Biochemist: Which surface does this nanobody cover on its target, a GIY-YIG nuclease family protein from Chromatiales?

Target: MAYYIFSITSDKKLTFLDEIVNYREARTATRSLRTDQPADTSDVIKMTFAKSQKEAEKLLTMEREPRPIGEEF

Starting nanobody: EVQLAESGGGLVEPGGSLRLSCAASGRTDGILEMGWGRQAPGKQRELVATIYDDGTTNYVDSVKGRFTISRDNAKNTVYLQMNSLKPEDTAVYYCNAVSQTSSGILIDSWGQGTQVTVSS

Predicted structure:
């Protein structure tokens, strides 16, 4: 398990940036990456804790989801 | 969700001291770090001081040796002791917490802010 750091575009494309086990190191790297972003960017840098890069991508893609409507009968 | 309540701001003369407090409530058992940011008029918010759940602290260079972040034993309240205050420290100071959900998502929470004014 590790912290996975991604850049996310406004149209929800993910770009893998780094994988770091330690929270404090991951948070520092995320803040440095955000500081290096162009001032006019709409891209968002996020980190999440996951078992793999694939799981991290799934979690970040699902983050905005409300409860699916089709779960009712 | 984490709710943050700041207190301790005010008007102080140069060279003076203030102590800010921030109490966290709500879902506090997922908190990985707490800290303070500040925003001066016409400037972007900057992080000032951070304390991690392992007790490690970090400061921006402009406040090193003057400001001290600390935390109570319950880890739900953080303090910022501000000594040797300068006019350049004038800003709204915001408490910050980073929490992790059971699914691994990280959430930044910010308080409403408390005004610190350093003026002769």
């Amino acid at each position: 398990m590790a912290y996975y750091i991604f850049s996310i575009t406004s149209d929800k494309k993910l770009t893998f940036l780094d994988e770091i086990v330690n929270y404090r190191e991951a948070r520092t790297a995320t803040r440095s990456l955000r500081t290096d972003q162009p001032a006019d960017t709409s891209d968002v840098i996020k980190m999440t804790f996951a078992k793999s890069q694939k799981e991290a991508e799934k979690l970040l893609t699902m983050e905005r989801e409300p409860r699916p409507i089709g779960e009712e009968f | 969700e984490v709710q943050l309540a700041e207190s301790g701001g005010g008007l102080v003369e140069p060279g003076g001291s203030l102590r800010l407090s921030c109490a966290a409530s709500g879902r506090t058992d997922g908190i990985l770090e707490m800290g303070w940011g500040r925003q001066a008029p016409g400037k972007q918010r900057e992080l000032v001081a951070t304390i991690y759940d392992d007790g490690t602290t970090n400061y921006v260079d402009s406040v090193k040796g003057r400001f001290t972040i600390s935390r109570d034993n319950a880890k739900n309240t953080v303090y910022l002791q501000m000594n040797s205050l300068k006019p350049e420290d004038t800003a709204v100071y915001y408490c910050n917490a980073v929490s992790q959900t059971s699914s691994g998502i990280l959430i930044d929470s910010w308080g409403q802010g408390t005004q610190v004014t350093v003026s002769s």

Structural biologist: It covers a helix bearing the target's Tyr23, Arg24, Arg27 and Arg31, while CDR3 reaches the strand from Met47 to Phe49. Numbering is sequential along each chain, not by an antibody scheme. All structures and effects on binding here are computed, not measured.

Biochemist: In the first round, is tyrosine 52 to tryptophan likely to hurt the interaction?

Structural biologist: Yes, it is predicted to hurt. The binder's Tyr52, in CDR2, rests against target Tyr23 and Arg24. Tryptophan yields no reliable binding arrangement, perhaps because its larger ring fits poorly against the helix.

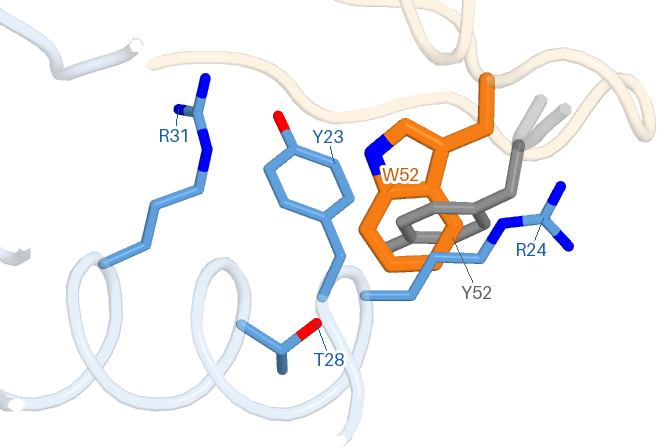
Tyrosine 52 to tryptophan, with the old side chain gray, the new one orange, and target Tyr23, Arg24, Thr28 and Arg31 blue. These views use one predicted model apiece and draw its polar contacts as dashes; the text goes by what most predictions agree on, which may be fewer bonds.

Biochemist: How does serine 99 to arginine rank against the starting design?

Structural biologist: Above it in predicted binding, so it becomes the running best. Neither residue makes a lasting target contact from this CDR3 position. Its neighbor Gln100 gains packing against target Tyr3, so the benefit may be indirect.

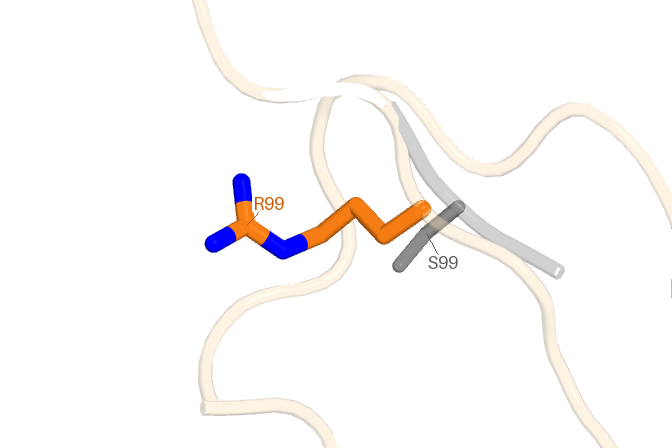
Serine 99 to arginine, with no target residue near enough to draw.

Biochemist: Should I prioritize isoleucine 107 to serine?

Structural biologist: No, predicted binding falls sharply. Ile107 in CDR3 has no steady target partner, and serine only grazes target Ile69. The binder shifts, gaining contact with target Phe73 while its Val98 leaves target Arg27. The larger side chain may help shape the loop.

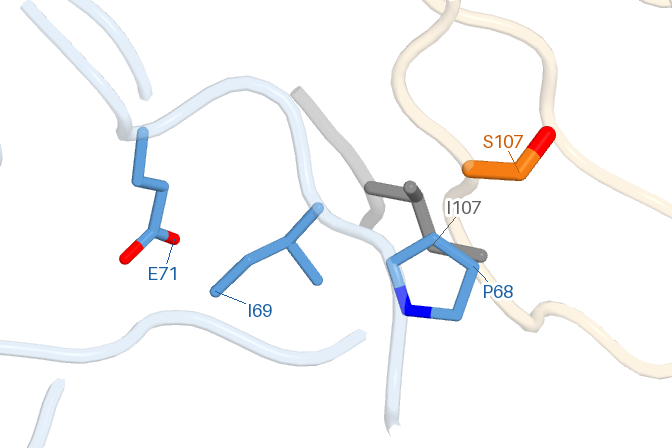
Isoleucine 107 to serine, beside target Pro68, Ile69 and Glu71.

Biochemist: Tell me if glutamine 100 to serine, with isoleucine 107 to leucine, compromises binding.

Structural biologist: Yes, severely in the prediction, and no dependable complex emerges. The binder's Gln100 hydrogen-bonds to target Tyr3 and lies against Tyr3 and Phe49. Serine may be too short for that, but either mutation could be responsible.

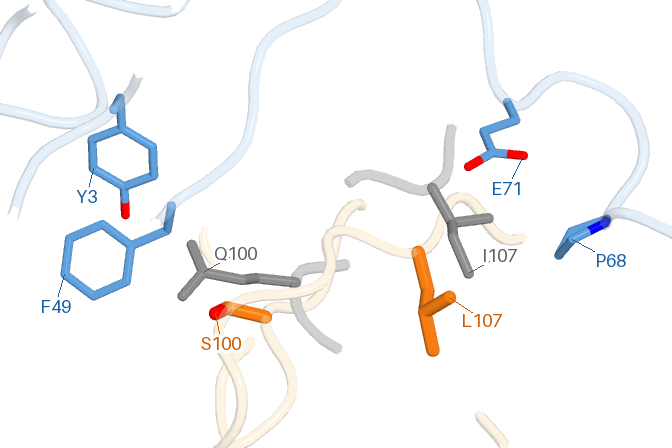
Glutamine 100 to serine and isoleucine 107 to leucine, with target Tyr3, Phe49, Pro68 and Glu71.

Biochemist: Imagine the running best with asparagine 58 to glutamate and aspartate 108 to glutamate. How does its affinity compare?

Structural biologist: Predicted affinity is higher, and both carry forward. In CDR3, Asp108 forms a salt bridge with target Arg27. The longer Glu108 pairs with target Arg31 instead, packs against Phe73 and makes a backbone hydrogen bond with Glu71. Glu58 in CDR2 only brushes target Arg27. The binder also shifts, bringing its Thr50 and Tyr52 onto that arginine. Extra reach may help, though neither mutation is tested alone.

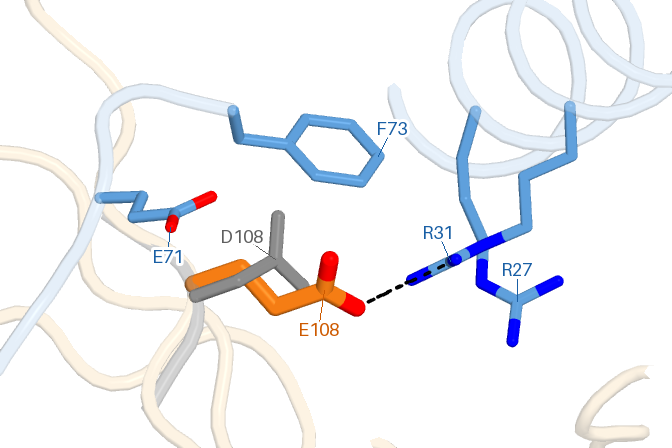
Aspartate 108 to glutamate, with target Arg27, Arg31, Glu71 and Phe73.

Biochemist: Give me a call on tyrosine 52 to aspartate plus leucine 106 to isoleucine: keep, cut, or indifferent?

Structural biologist: Cut; modelled binding worsens. Asp52 gains a salt bridge with target Arg24 but gives up the ring's packing across Tyr23, Arg24 and Arg27. In CDR3, Ile106 retains leucine's contacts with target Met47 and Phe73 but loses Tyr3. Lost packing at either site could outweigh the new charge pair.

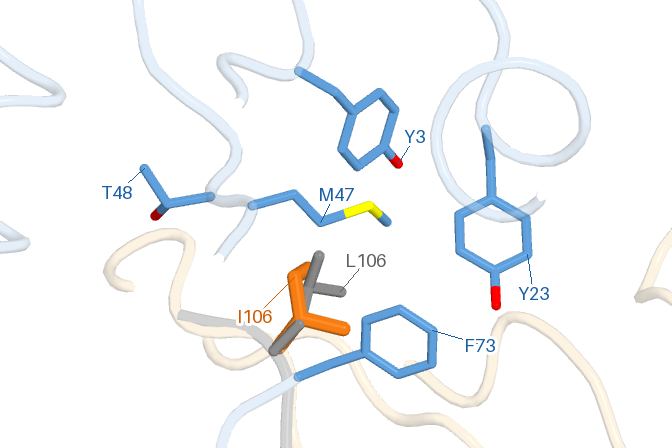
Leucine 106 to isoleucine, among target Tyr3, Tyr23, Met47, Thr48 and Phe73.

Biochemist: Is isoleucine 105 to leucine, with isoleucine 107 to tyrosine, likely to hurt?

Structural biologist: No, the pair is expected to help, and it joins the running best. Binder position 105 moves from target Glu72 to Leu59 and Arg64, while 107 moves from target Arg67 and Gly70 to Glu71 and Glu72. Leucine plausibly suits its more hydrophobic partner, but the credit belongs to the pair.

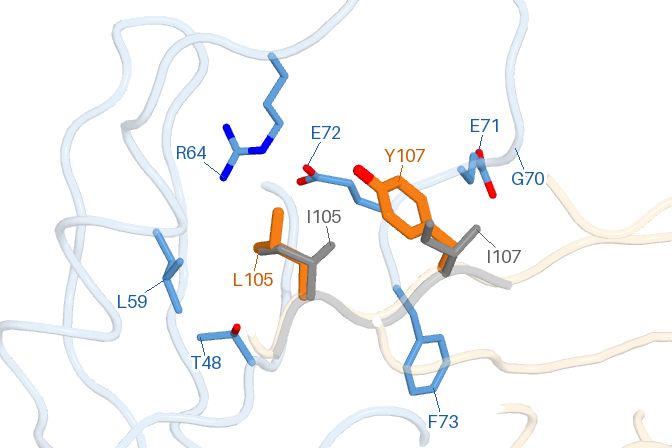
Isoleucine 105 to leucine and isoleucine 107 to tyrosine, with target Leu59, Arg64, Glu71 and Glu72.

Biochemist: Where does leucine 32 to isoleucine, with serine 103 to tryptophan, rank?

Structural biologist: Below the running best in computed binding. Either residue at 32, in CDR1, leans on target Tyr23, and either at 103, in CDR3, only skims target Phe49 and Leu59. The contacts don't explain the drop.

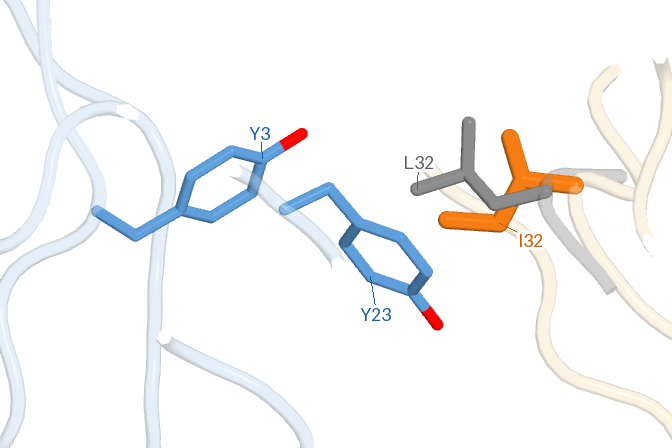
Leucine 32 to isoleucine, beside target Tyr3 and Tyr23.

Biochemist: Should I prioritize tyrosine 52 to arginine with leucine 106 to alanine?

Structural biologist: No, predicted binding falls steeply, with no trustworthy placement of the binder. Arginine puts positive charge beside target Arg24 and Arg27. Alanine removes most of a side chain that now touches target Tyr3, Tyr23, Met47, Thr48 and Phe73. Either could be costly.

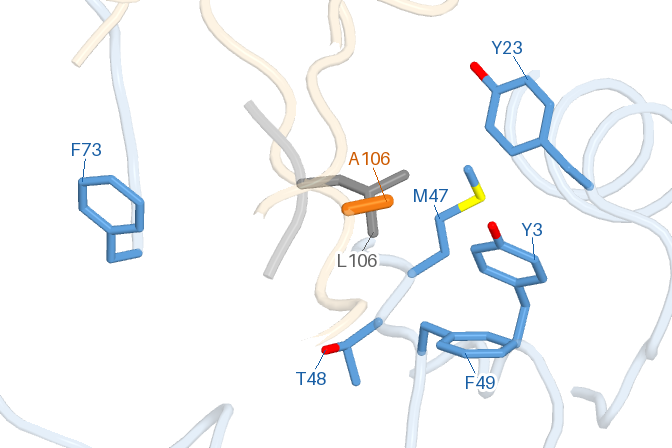
Leucine 106 to alanine, among target Tyr3, Tyr23, Met47 and Phe73.

Biochemist: Tell me if tyrosine 52 to lysine plus glycine 104 to proline compromises binding.

Structural biologist: Yes, predicted binding suffers greatly, and the geometry becomes uncertain. Gly104 in CDR3 hydrogen-bonds through its backbone to target Thr48 and Phe49. Proline lacks an amide hydrogen and restricts the backbone, which may break that pairing. Lysine also replaces a packed ring with positive charge near arginines, so the cause is ambiguous.

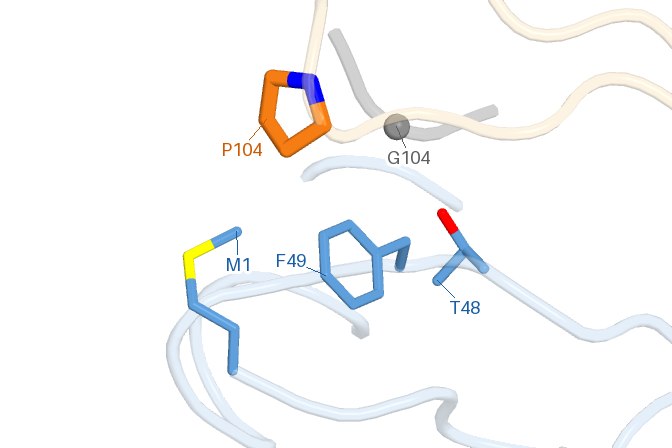
Glycine 104 to proline, with target Met1, Thr48 and Phe49.

Biochemist: Suppose the only difference is valine 98 to isoleucine. How does affinity compare?

Structural biologist: It is computed to be higher, so Ile98 stays. Both residues, at the base of CDR3, sit against target Phe73, and the extra carbon may fill that space better. The gain comes although binder Thr56 loses a hydrogen bond to target Arg24, and binder Glu58 a salt bridge to target Arg27.

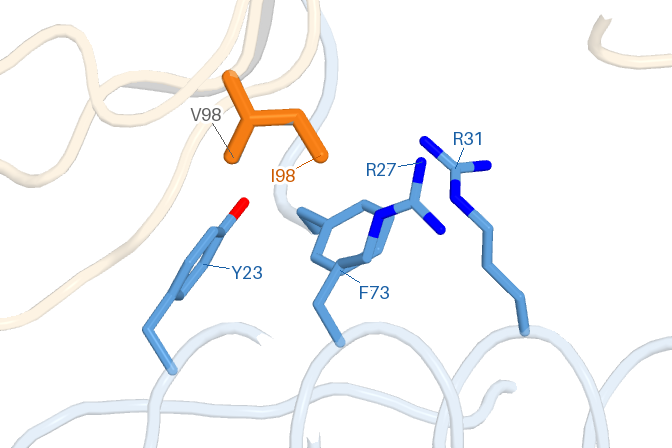
Valine 98 to isoleucine, with target Tyr23, Arg27, Arg31 and Phe73.

Biochemist: Keep or cut leucine 32 to methionine with arginine 99 to glycine?

Structural biologist: Cut; modelled binding is far worse. Met32 still meets target Tyr23. Glycine removes a positive charge near target Arg67, which sounds helpful, yet the binder's Glu1 loses its salt bridge to that residue. Glycine may loosen CDR3, though methionine could contribute too.

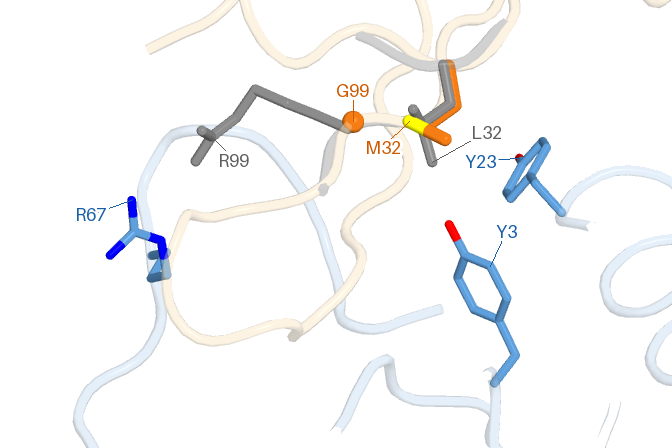
Leucine 32 to methionine and arginine 99 to glycine, with target Tyr3, Tyr23 and Arg67.

Biochemist: Is reverting arginine 99 to serine likely to hurt?

Structural biologist: Yes, predicted binding weakens, despite removing the like charge near target Arg67. Serine holds no steady contact, and other binder residues lose theirs: Glu1 and Gln100 stop packing against target Ile69 and Tyr3, respectively, and Tyr107 drops its hydrogen bond to target Arg67. As in the second round, arginine seems to act indirectly.

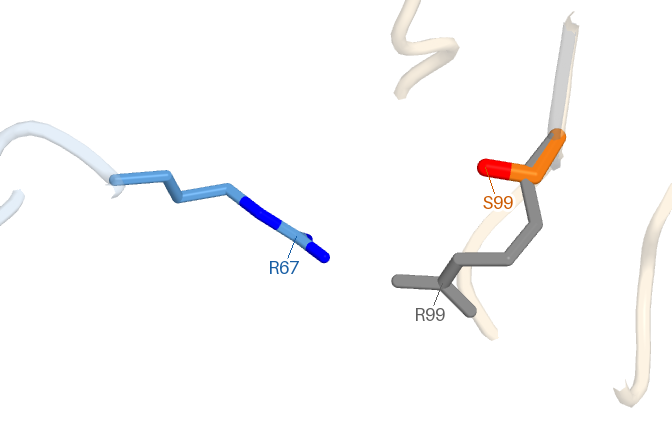
Arginine 99 to serine, beside target Arg67.

Biochemist: How does tyrosine 107 to valine rank?

Structural biologist: Below the running best, by prediction. Tyr107 now hydrogen-bonds to target Arg67 and lies against Arg67 and Glu72, whereas valine reaches only target Gly70. The binder's Leu106 also loses target Tyr23 and Thr48. Tyrosine's length and hydroxyl probably suit this polar loop.

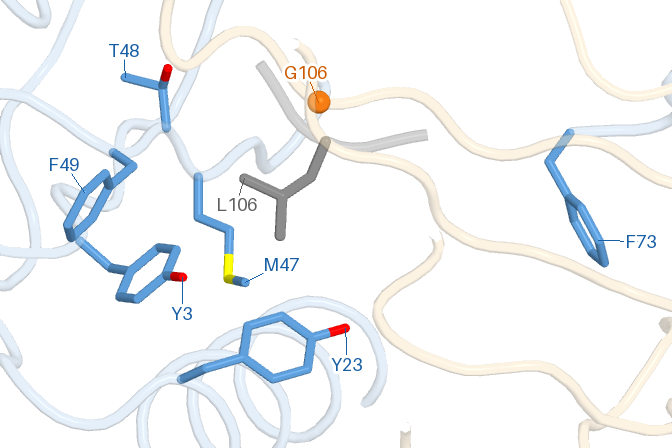
Leucine 106 to glycine, among target Tyr3, Tyr23, Met47 and Phe73.

Biochemist: Wait, the round with leucine 106 to glycine comes before that one. Should I prioritize it?

Structural biologist: No, predicted binding falls drastically, and no reliable complex remains. Glycine removes the side chain nestled among target Tyr3, Tyr23, Met47, Thr48 and Phe73, and its flexibility may unsettle the backbone hydrogen bond to Phe73. As a lone mutation, it points to the binder's Leu106 as a hydrophobic anchor.

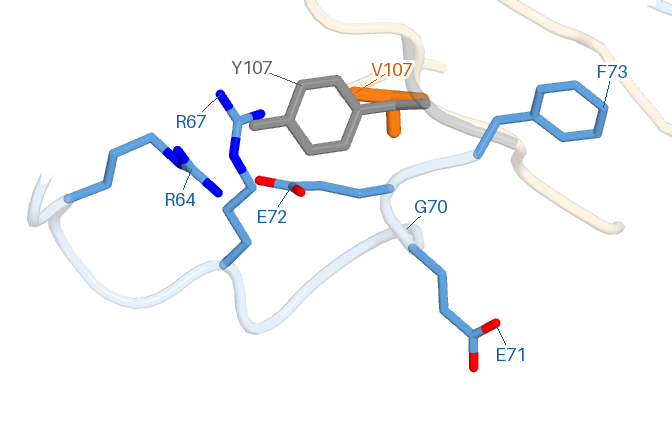
Tyrosine 107 to valine, with target Arg64, Arg67, Gly70 and Glu72.

Biochemist: Tell me if leucine 105 to phenylalanine with serine 109 to tyrosine compromises binding.

Structural biologist: Yes, computed binding drops. Phe105 keeps leucine's partners, target Leu59 and Arg64. In CDR3, Tyr109 packs against target Ile69 and Gly70, where serine hardly reaches Gly70. The hydrogen bond from binder Tyr107 switches from target Arg67 to Arg64. These contacts offer no clear reason for the loss.

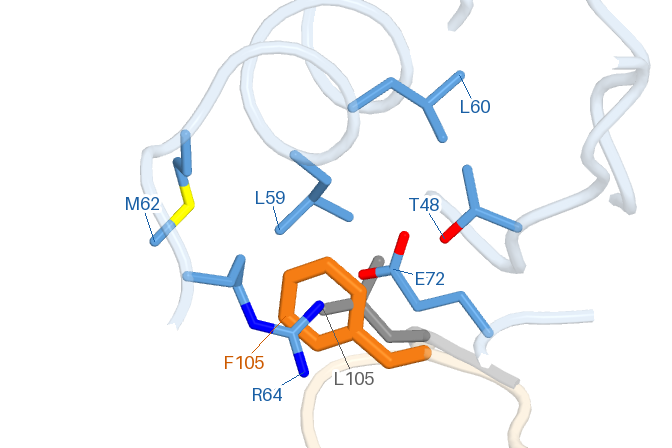
Leucine 105 to phenylalanine, with target Leu59, Leu60, Arg64 and Glu72.

Biochemist: Which design comes out best overall?

Structural biologist: The one carrying Glu58, Ile98, Arg99, Leu105, Tyr107 and Glu108. Its predicted binding is far better than the starting design's, and its interface is modelled with confidence.

Final nanobody: EVQLAESGGGLVEPGGSLRLSCAASGRTDGILEMGWGRQAPGKQRELVATIYDDGTTEYVDSVKGRFTISRDNAKNTVYLQMNSLKPEDTAVYYCNAIRQTSSGLLYESWGQGTQVTVSS

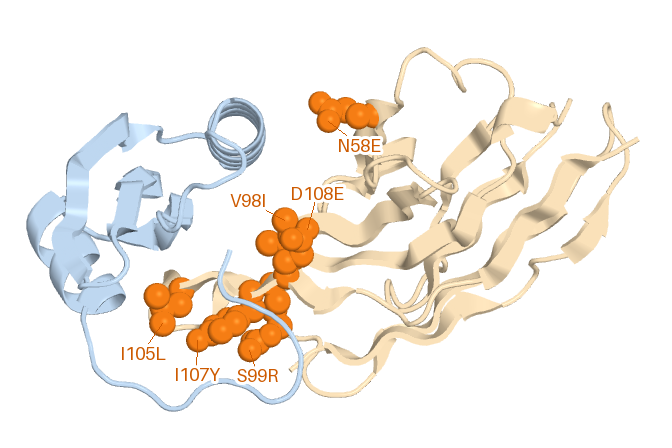
The whole final complex, with the target pale blue, the binder pale orange, and side chains that differ from the start as orange spheres.

Biochemist: What does this target want from a binder?

Structural biologist: Along the target's arginine-rich helix, the predictions favor glutamates at binder positions 33, 58 and 108, paired with target Arg27, Arg24 and Arg31, respectively, and a packed tyrosine at 52. In CDR3 they favor leucine at 106 as the anchor, isoleucine at 98 against target Phe73, tyrosine at 107 along the target's terminal loop, and arginine at 99, apparently for indirect support. The binder's Gln100, Gly104 and Leu105 add hydrogen bonds and packing, though their evidence comes from paired mutations.

The predictions disfavor shrinking 106 or 107, removing Arg99, and every tested design that replaces Tyr52. Extra aromatic bulk at 103, 105 or 109 brings no predicted benefit in the combinations tried.